The target was a YdhG-like domain-containing protein from Cytophagia, and the binder was a nanobody directed at a mostly helical patch on its surface.

Target sequence: MNRFQPIGFQDLDDLFEFIPDEELQLVKVLRNLVYDCIPEVQEKLSYNVPFFRLKRNICFIWPGSVPWGGTFKGVQFGFIQGHLLSHDGYLETGKRKYVRTKIFKKPQEIEFDKMSALLFEALEIDQKT

Starting nanobody: QVQLQESGGGLVQAGGSLRLSCAASGNIFISQAMGWYRQAPGKERELVASITLFGRTVYADSVKGRFTISRDNAKNTVYLQMNSLKPEDTAVYYCAALDPAYSRRLEKLAEYVDYWGQGTQVTVSS

Folding the sequences together gives this model.
Amino acid sequence: MNRFQPIGFQDLDDLFEFIPDEELQLVKVLRNLVYDCIPEVQEKLSYNVPFFRLKRNICFIWPGSVPWGGTFKGVQFGFIQGHLLSHDGYLETGKRKYVRTKIFKKPQEIEFDKMSALLFEALEIDQKT
Amino acid sequence: QVQLQESGGGLVQAGGSLRLSCAASGNIFISQAMGWYRQAPGKERELVASITLFGRTVYADSVKGRFTISRDNAKNTVYLQMNSLKPEDTAVYYCAALDPAYSRRLEKLAEYVDYWGQGTQVTVSS
């Protein structure tokens, strides 16, 4: 048992049953966005949350109710190689060297044009050798 | 509770046109891919067209060039414009909301549809 995460999900349905409805709505909207931009992406749970990959991990969706030492309000969207993105401060860096994130609390906060541009850029980065 | 509501079906002569509408609840509309399926008597339900949140579309080969799927995000509504209708288009047409992972490849996987409409009959006479 990981002391930062004392839970274990077998699949996406377990995750969806665990998180509150407000987080579930955000997760589903963000999943819709990822598949619209990268229809061939492979989705898998890592750390009990959805990770999306092709050659490498590209992005993840972290509902705030899924703990990692603690919880937070909202749903975090993260870009694994976020340091390479042209996001002009839209994404948060925090203390992370590579990952860049944005926390959404309501679906209306999701700026589809900005997020889709970042996803296409992240796809290009993943496809480079 | 009705989460998807179709309208616009009816009887039309071959070569004619119909426009189907599907009103969806806002949380379904922005969280799911949307599509139209149809089922003719004695046949399996098949995908006709689907549309993602950003407007990527897929069409069955049998309707390409004749049918157009579109969405109006302000009205939470998806449309199917059906032109040059043929008797073989006769079917009950169902609005569907489905997991975006399956929306582009899944004629045989109608069981992955999360929400179905009630269906609207389209009858094309010769």

Every structure described here, like every gain, loss or lack of effect, was estimated by computation rather than measured. Residues are numbered sequentially along each chain, not by an antibody scheme.

At the start, all three binding loops reached the site. In CDR1, Ser31 lay against target Lys28. In CDR2, Thr52 and Arg56 hydrogen-bonded to target Asp36, Leu53 touched target Asn32, and Phe54 rested on target Leu33, Asp36 and Phe112. In CDR3, Asp99 formed a salt bridge with target Arg31, while Pro100 and Ala101 met target Tyr35. This design served as the first lead.

## Variant 1: I30T and L53I

Together, I30T in CDR1 and L53I in CDR2 were predicted to disfavor binding. Binder Ile30 had only grazed target Gln25, and Leu53 had leaned on target Asn32. Threonine added polarity, while isoleucine moved a branch closer to the backbone. The variant could not be placed reliably on the target, and neither mutation could be blamed individually.

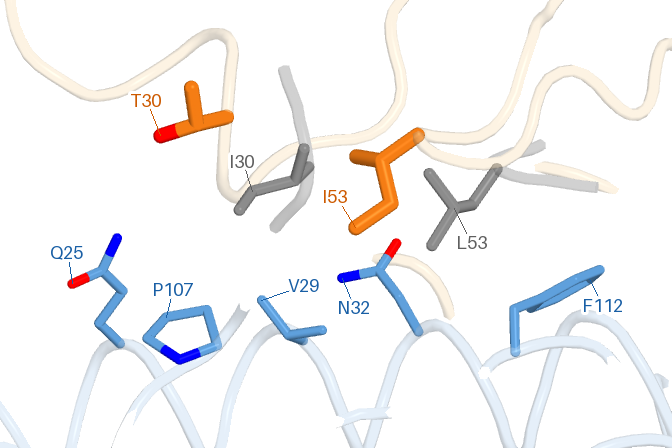
L53I and I30T near target Gln25, Val29, Asn32 and Phe112, with old side chains in gray, new ones in orange and target residues in blue. In every panel, a dashed line is a polar contact in that particular model; the text counts only contacts that most of the models share.

## Variant 2: G55P

Grafting G55P onto the current lead loosened its predicted grip. Gly55 in CDR2 had made no lasting target contact, and the variant's binding position was uncertain. Glycine permits backbone angles that proline cannot adopt, so the mutation may have distorted the loop around its contacting neighbors.

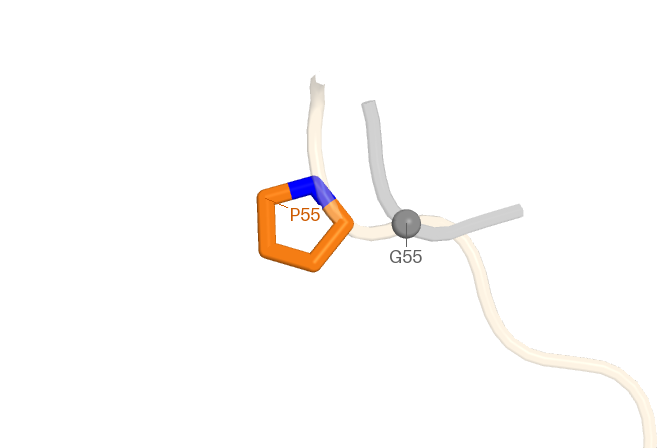
G55P, with no target residue near enough to be drawn.

## Variant 3: R105G

For R105G, the prediction was reduced binding. Arg105 in CDR3 had no consistent partner on the target, and no trustworthy arrangement emerged with glycine, so contacts did not explain the loss. Removing a charge or making the loop more flexible might have contributed.

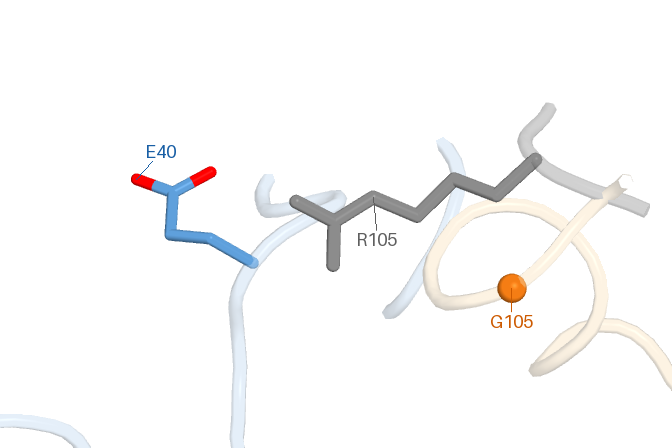
R105G shown with target Glu40.

## Variant 4: F54R and D99V

F54R in CDR2, combined with D99V in CDR3, was computed to disfavor binding. Arginine brought a charge to a position that had faced hydrophobic target Leu33 and Phe112, and valine could not reproduce the salt bridge to target Arg31. Either might have hurt, but the modelled complex was too uncertain to show new contacts.

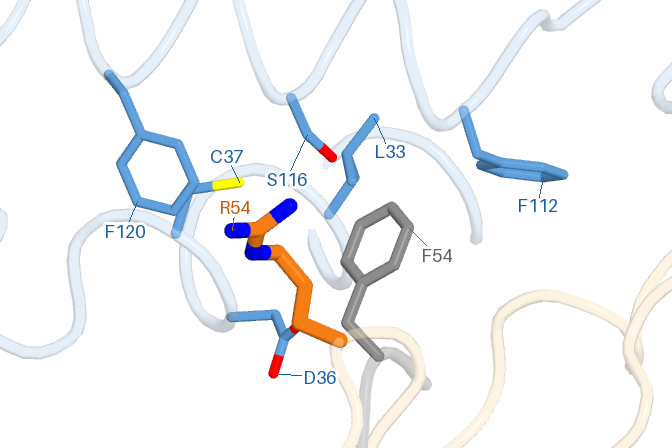
F54R beside target Leu33, Asp36, Phe112 and Phe120.

## Variant 5: D99Y

Adding D99Y alone weakened the current lead's predicted hold. A small acidic residue, previously paired with target Arg31, became a bulky neutral one. Without a dependable placement for the variant, lost charge, crowding and a change in CDR3 shape all remained possible causes.

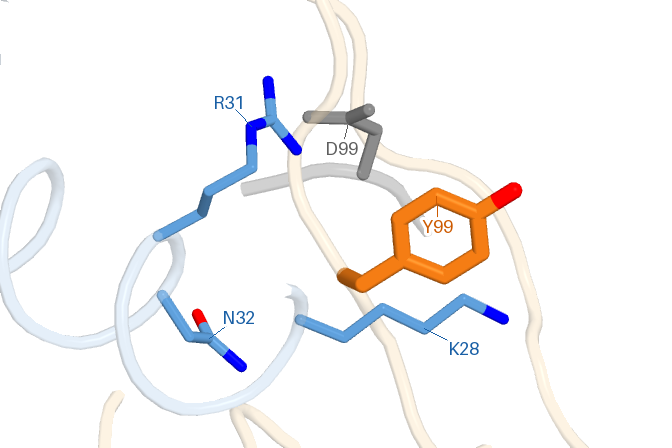
D99Y near target Lys28, Arg31 and Asn32.

## Variant 6: I30K and A101V

Next came I30K with A101V, and the expected effect was reduced binding. Lysine placed a charge in CDR1 where isoleucine had brushed target Gln25, and valine enlarged the CDR3 residue lying against target Tyr35. How this variant sat on the target was unresolved, as was each mutation's share of the loss. The starting design remained the current lead.

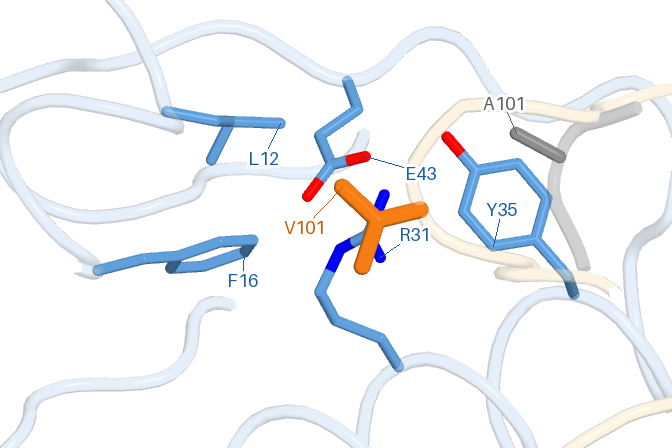
A101V, with the variant overlaid on the earlier design's pose, near target Arg31, Tyr35 and Glu43.

## Variant 7: S31T

S31T within CDR1 was predicted to favor binding. Threonine kept serine's contact with target Lys28, and contacts appeared elsewhere: binder Asn27 settled against target Gln25, the Ile30 backbone hydrogen-bonded to target Asn32, and the Phe54 backbone did so to target Asp36.

Threonine retains the hydroxyl but adds a methyl group that restricts local motion, which may have seated the loops better. S31T was carried forward in the current lead.

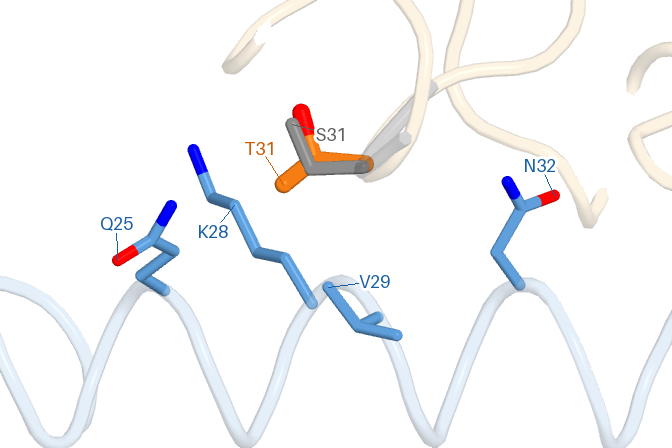
S31T among target Gln25, Lys28, Val29 and Asn32.

## Variant 8: F54L and A101R

Grafting F54L and A101R onto the current lead improved its modelled grip. In CDR2, Leu54 gave up phenylalanine's contact with target Ser116 but still met target Leu33, Asp36 and Phe112 and kept its backbone hydrogen bond. Neighboring Leu53 gained contact with target Leu33 and its own backbone bond to target Asp36, suggesting that the loop had settled closer.

In CDR3, Arg101 lay against target Tyr35, as alanine had. Arginine's long side chain can pack well on an aromatic ring, although here it also approached the like charge of target Arg31. Credit could not be divided between the mutations, and both entered the current lead.

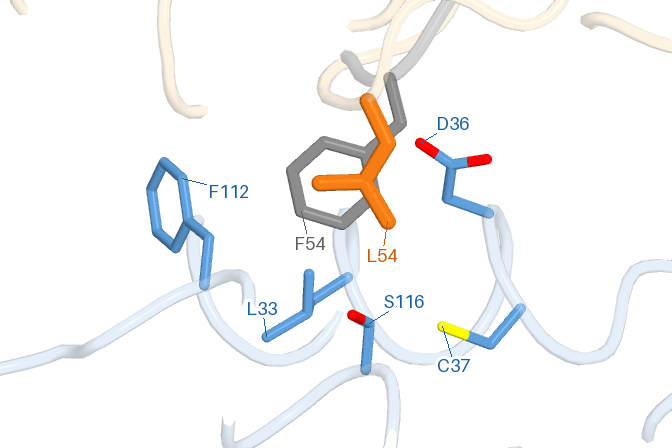
F54L beside target Leu33, Asp36, Phe112 and Ser116.

## Variant 9: L53F and D99G

The prediction for L53F with D99G was greatly reduced binding. Binder Phe53 kept leucine's contacts with target Leu33, Phe112 and Asp36 but left target Asn32, while Gly99 lost the salt bridge to target Arg31.

CDR1 contacts also rearranged. The backbones of binder Ile30 and Gln32 lost their hydrogen bonds to target Asn32, and Ile30 now touched target Phe112. Binder Thr31 left target Lys28 and bonded to target Asn32 and the backbone of target Val29. The larger ring or the more flexible CDR3 may have shifted the fit in a way these new contacts could not offset. The pair was dropped.

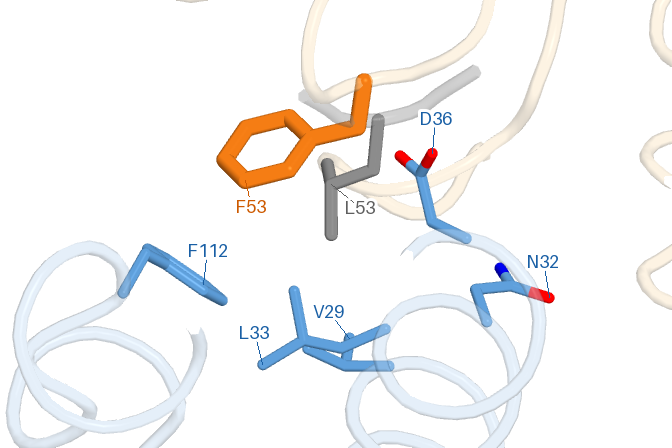
L53F among target Val29, Asn32, Leu33, Asp36 and Phe112.

## Variant 10: Q32N

Q32N in CDR1 was computed to favor binding. The binder's amide side chain became one carbon shorter, and its backbone hydrogen bond to target Asn32 persisted. Elsewhere, binder Leu53 lost contact with target Asn32, and binder Asp99 lost its salt bridge to target Arg31.

These contacts did not explain the gain, although the shorter side chain may have fitted better between the loops. The result did suggest that the salt bridge was dispensable. Q32N joined the current lead.

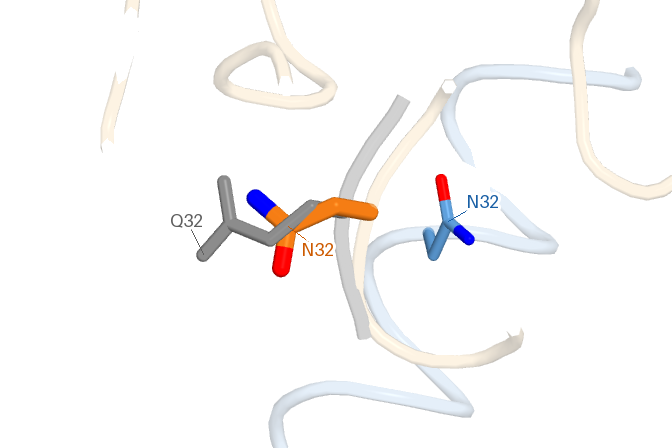
The binder's Q32N mutation next to target Asn32.

## Variant 11: G55S

Introducing G55S left the current lead's predicted grip about unchanged. Binder Gly55 had only skimmed target Asp36, and serine found no stable partner. This CDR2 position apparently had room for a small side chain, although proline had fared poorly in the starting design. Glycine was retained.

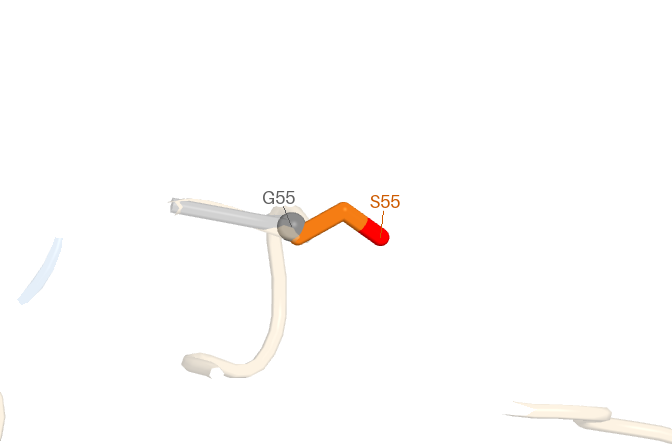
G55S, with no target residue within drawing range.

## Variant 12: N27S and P100F

With N27S and P100F, predicted binding fell sharply. In CDR1, Ser27 scarcely reached target Gln25, to which asparagine had hydrogen-bonded. In CDR3, Phe100 still met target Asn32 and Tyr35, as proline had. However, the backbone bond from binder Asn32 to target Asn32 disappeared, as did the bond from binder Arg104 to the target Asp36 backbone. Replacing compact, rigid proline with a large aromatic may have displaced nearby loops, though its effect was not isolated. Neither mutation was kept.

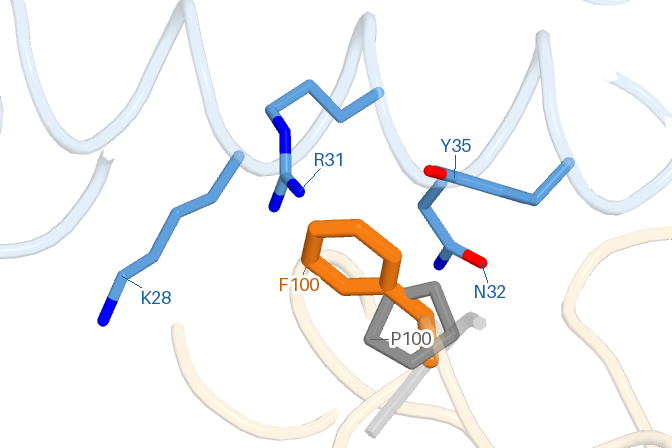
P100F near target Lys28, Arg31, Asn32 and Tyr35.

## Variant 13: T31Y and L53T

T31Y in CDR1 and L53T in CDR2 were together predicted to disfavor binding strongly. Tyrosine added considerable bulk where Thr31 had met target Lys28, and threonine put a shorter, polar group where Leu53 had covered target Leu33 and Phe112. Crowding and lost hydrophobic contact were both plausible, but no credible binding geometry emerged to distinguish them. The current lead stood.

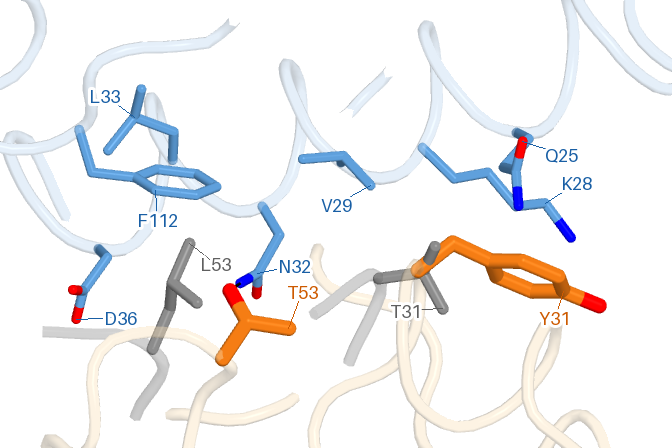
T31Y and L53T with target Lys28, Asn32, Leu33, Asp36 and Phe112.

## Variant 14: N27L

Grafting N27L onto the current lead made little difference to its computed grip. The hydrogen bond from binder Asn27 to target Gln25 gave way to simple packing against the same residue. That particular bond therefore seemed replaceable, but the mutation was not adopted.

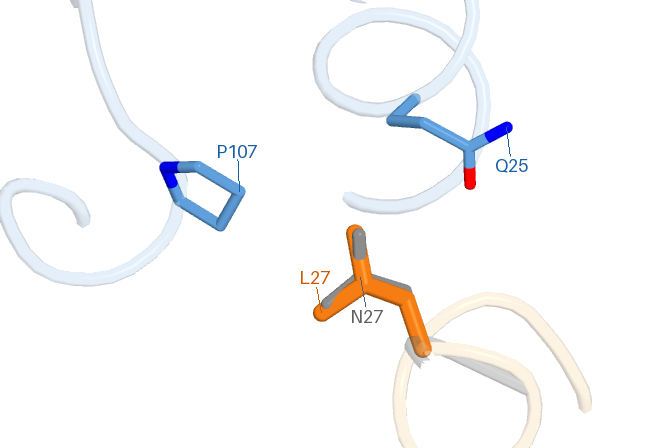
N27L near target Gln25 and Pro107.

## Variant 15: P100Q

For P100Q, the computed result was reduced binding. Glutamine kept proline's contact with target Asn32 but lost target Tyr35, and the backbone bond from binder Asn32 to target Asn32 again vanished. Since both variants lacking Pro100 lost this bond, the proline probably helped CDR3 and CDR1 fit the helix together. It stayed in the current lead.

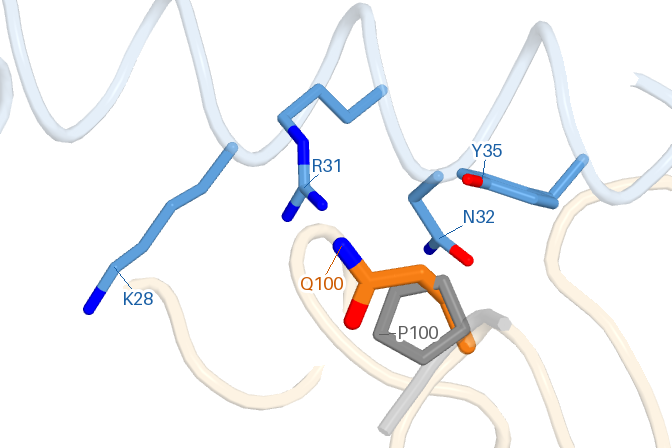
P100Q beside target Lys28, Arg31, Asn32 and Tyr35.

## Variant 16: T52Y

T52Y within CDR2 was expected to disfavor binding. Tyrosine still touched target Asp36 but lost threonine's hydrogen bond to it, presumably because its hydroxyl sat much farther out. Binder Arg104 also exchanged its bond to the target Asp36 backbone for a salt bridge with target Glu40.

Binder Arg56 gained contact with target Pro39, and binder Asp99 paired again with target Arg31. The hydrogen bonds around target Asp36 appeared to be worth more than these additions, and Thr52 was retained.

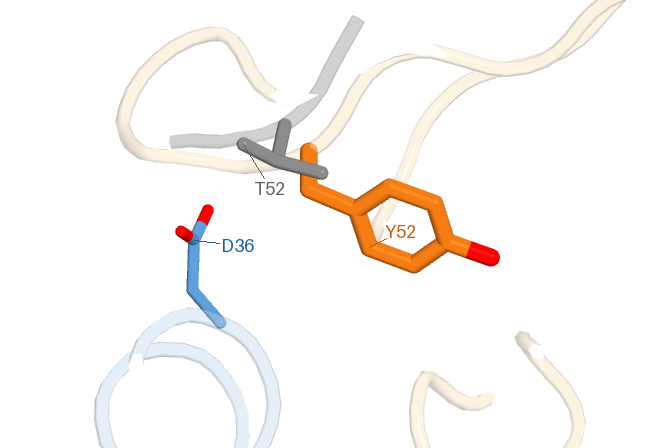
T52Y next to target Asp36.

## Variant 17: I30Y

Adding I30Y left the current lead's modelled hold about the same. Tyrosine preserved the backbone hydrogen bond to target Asn32 and the contact with target Phe112, while losing target Val29. An aromatic ring could apparently stand in for isoleucine at this CDR1 position, but it was not carried forward.

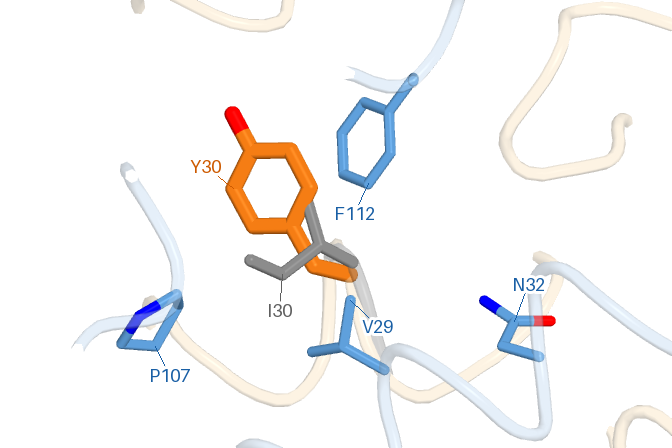
I30Y among target Val29, Asn32, Pro107 and Phe112.

## Variant 18: N27L and L54T

The prediction for N27L with L54T was reduced binding. Binder Leu27 traded the hydrogen bond to target Gln25 for packing against target Gln25 and Pro107. Binder Thr54 kept its contacts with target Asp36 and added a hydrogen bond there, but lost target Leu33. Binder Leu53 also reached target Asn32, and binder Arg56 reached target Phe120.

Because N27L alone had been neutral, L54T was the likelier cause. An extra polar bond apparently did not repay the loss of hydrophobic contact, and the pair was set aside.

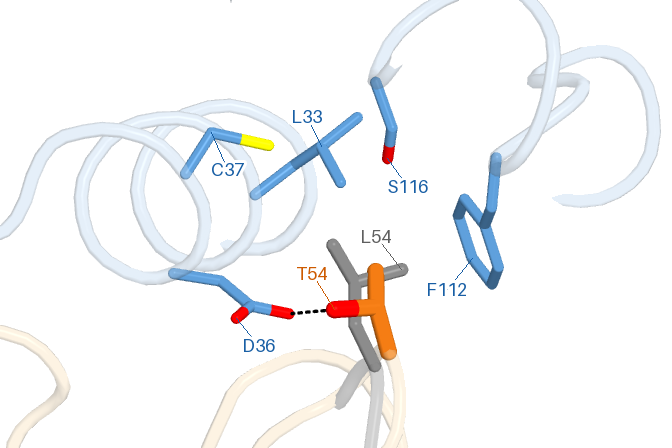
L54T beside target Leu33, Asp36, Phe112 and Ser116.

## The final design and what the target favored

The best design overall was variant 10, carrying S31T, Q32N, F54L and A101R. Its predicted binding was far better than that of the starting nanobody, and its interface was modelled with confidence.

Final nanobody: QVQLQESGGGLVQAGGSLRLSCAASGNIFITNAMGWYRQAPGKERELVASITLLGRTVYADSVKGRFTISRDNAKNTVYLQMNSLKPEDTAVYYCAALDPRYSRRLEKLAEYVDYWGQGTQVTVSS

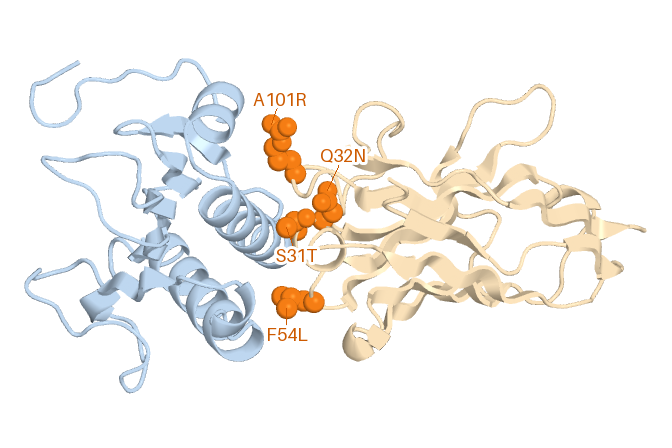
The whole final complex, with the target in pale blue, the binder in pale orange and side chains that differ from the start as orange spheres.

The predictions favored a binder that surrounded target Asn32 and Asp36 with hydrogen bonds while covering the hydrophobic surface beside them. In CDR1, the backbones of Ile30 and Asn32 bonded to target Asn32, with threonine preferred at binder position 31 and asparagine over glutamine at 32. Target Asp36 received the short hydroxyl side chain of binder Thr52, the backbones of Leu53 and Leu54, a salt bridge from Arg56 and a bond to its own backbone from Arg104.

Medium-sized hydrophobic side chains at binder positions 30, 53 and 54 suited the patch formed by target Val29, Leu33 and Phe112. Against target Tyr35, the predictions favored proline at binder position 100 and accepted arginine at 101, although that arginine was never introduced alone. Leucine at 27, tyrosine at 30 and serine at 55 were tolerated without benefit.

The predictions argued against proline at binder position 55, glycine at 105, tyrosine at 52 or 99 and the loss of Pro100. Less directly, through paired mutations, they also discouraged polar or charged side chains at 53 and 54. An added salt bridge or hydrogen bond was no guarantee of better predicted binding when it came at the cost of the close fit around target Asn32, Leu33 and Asp36.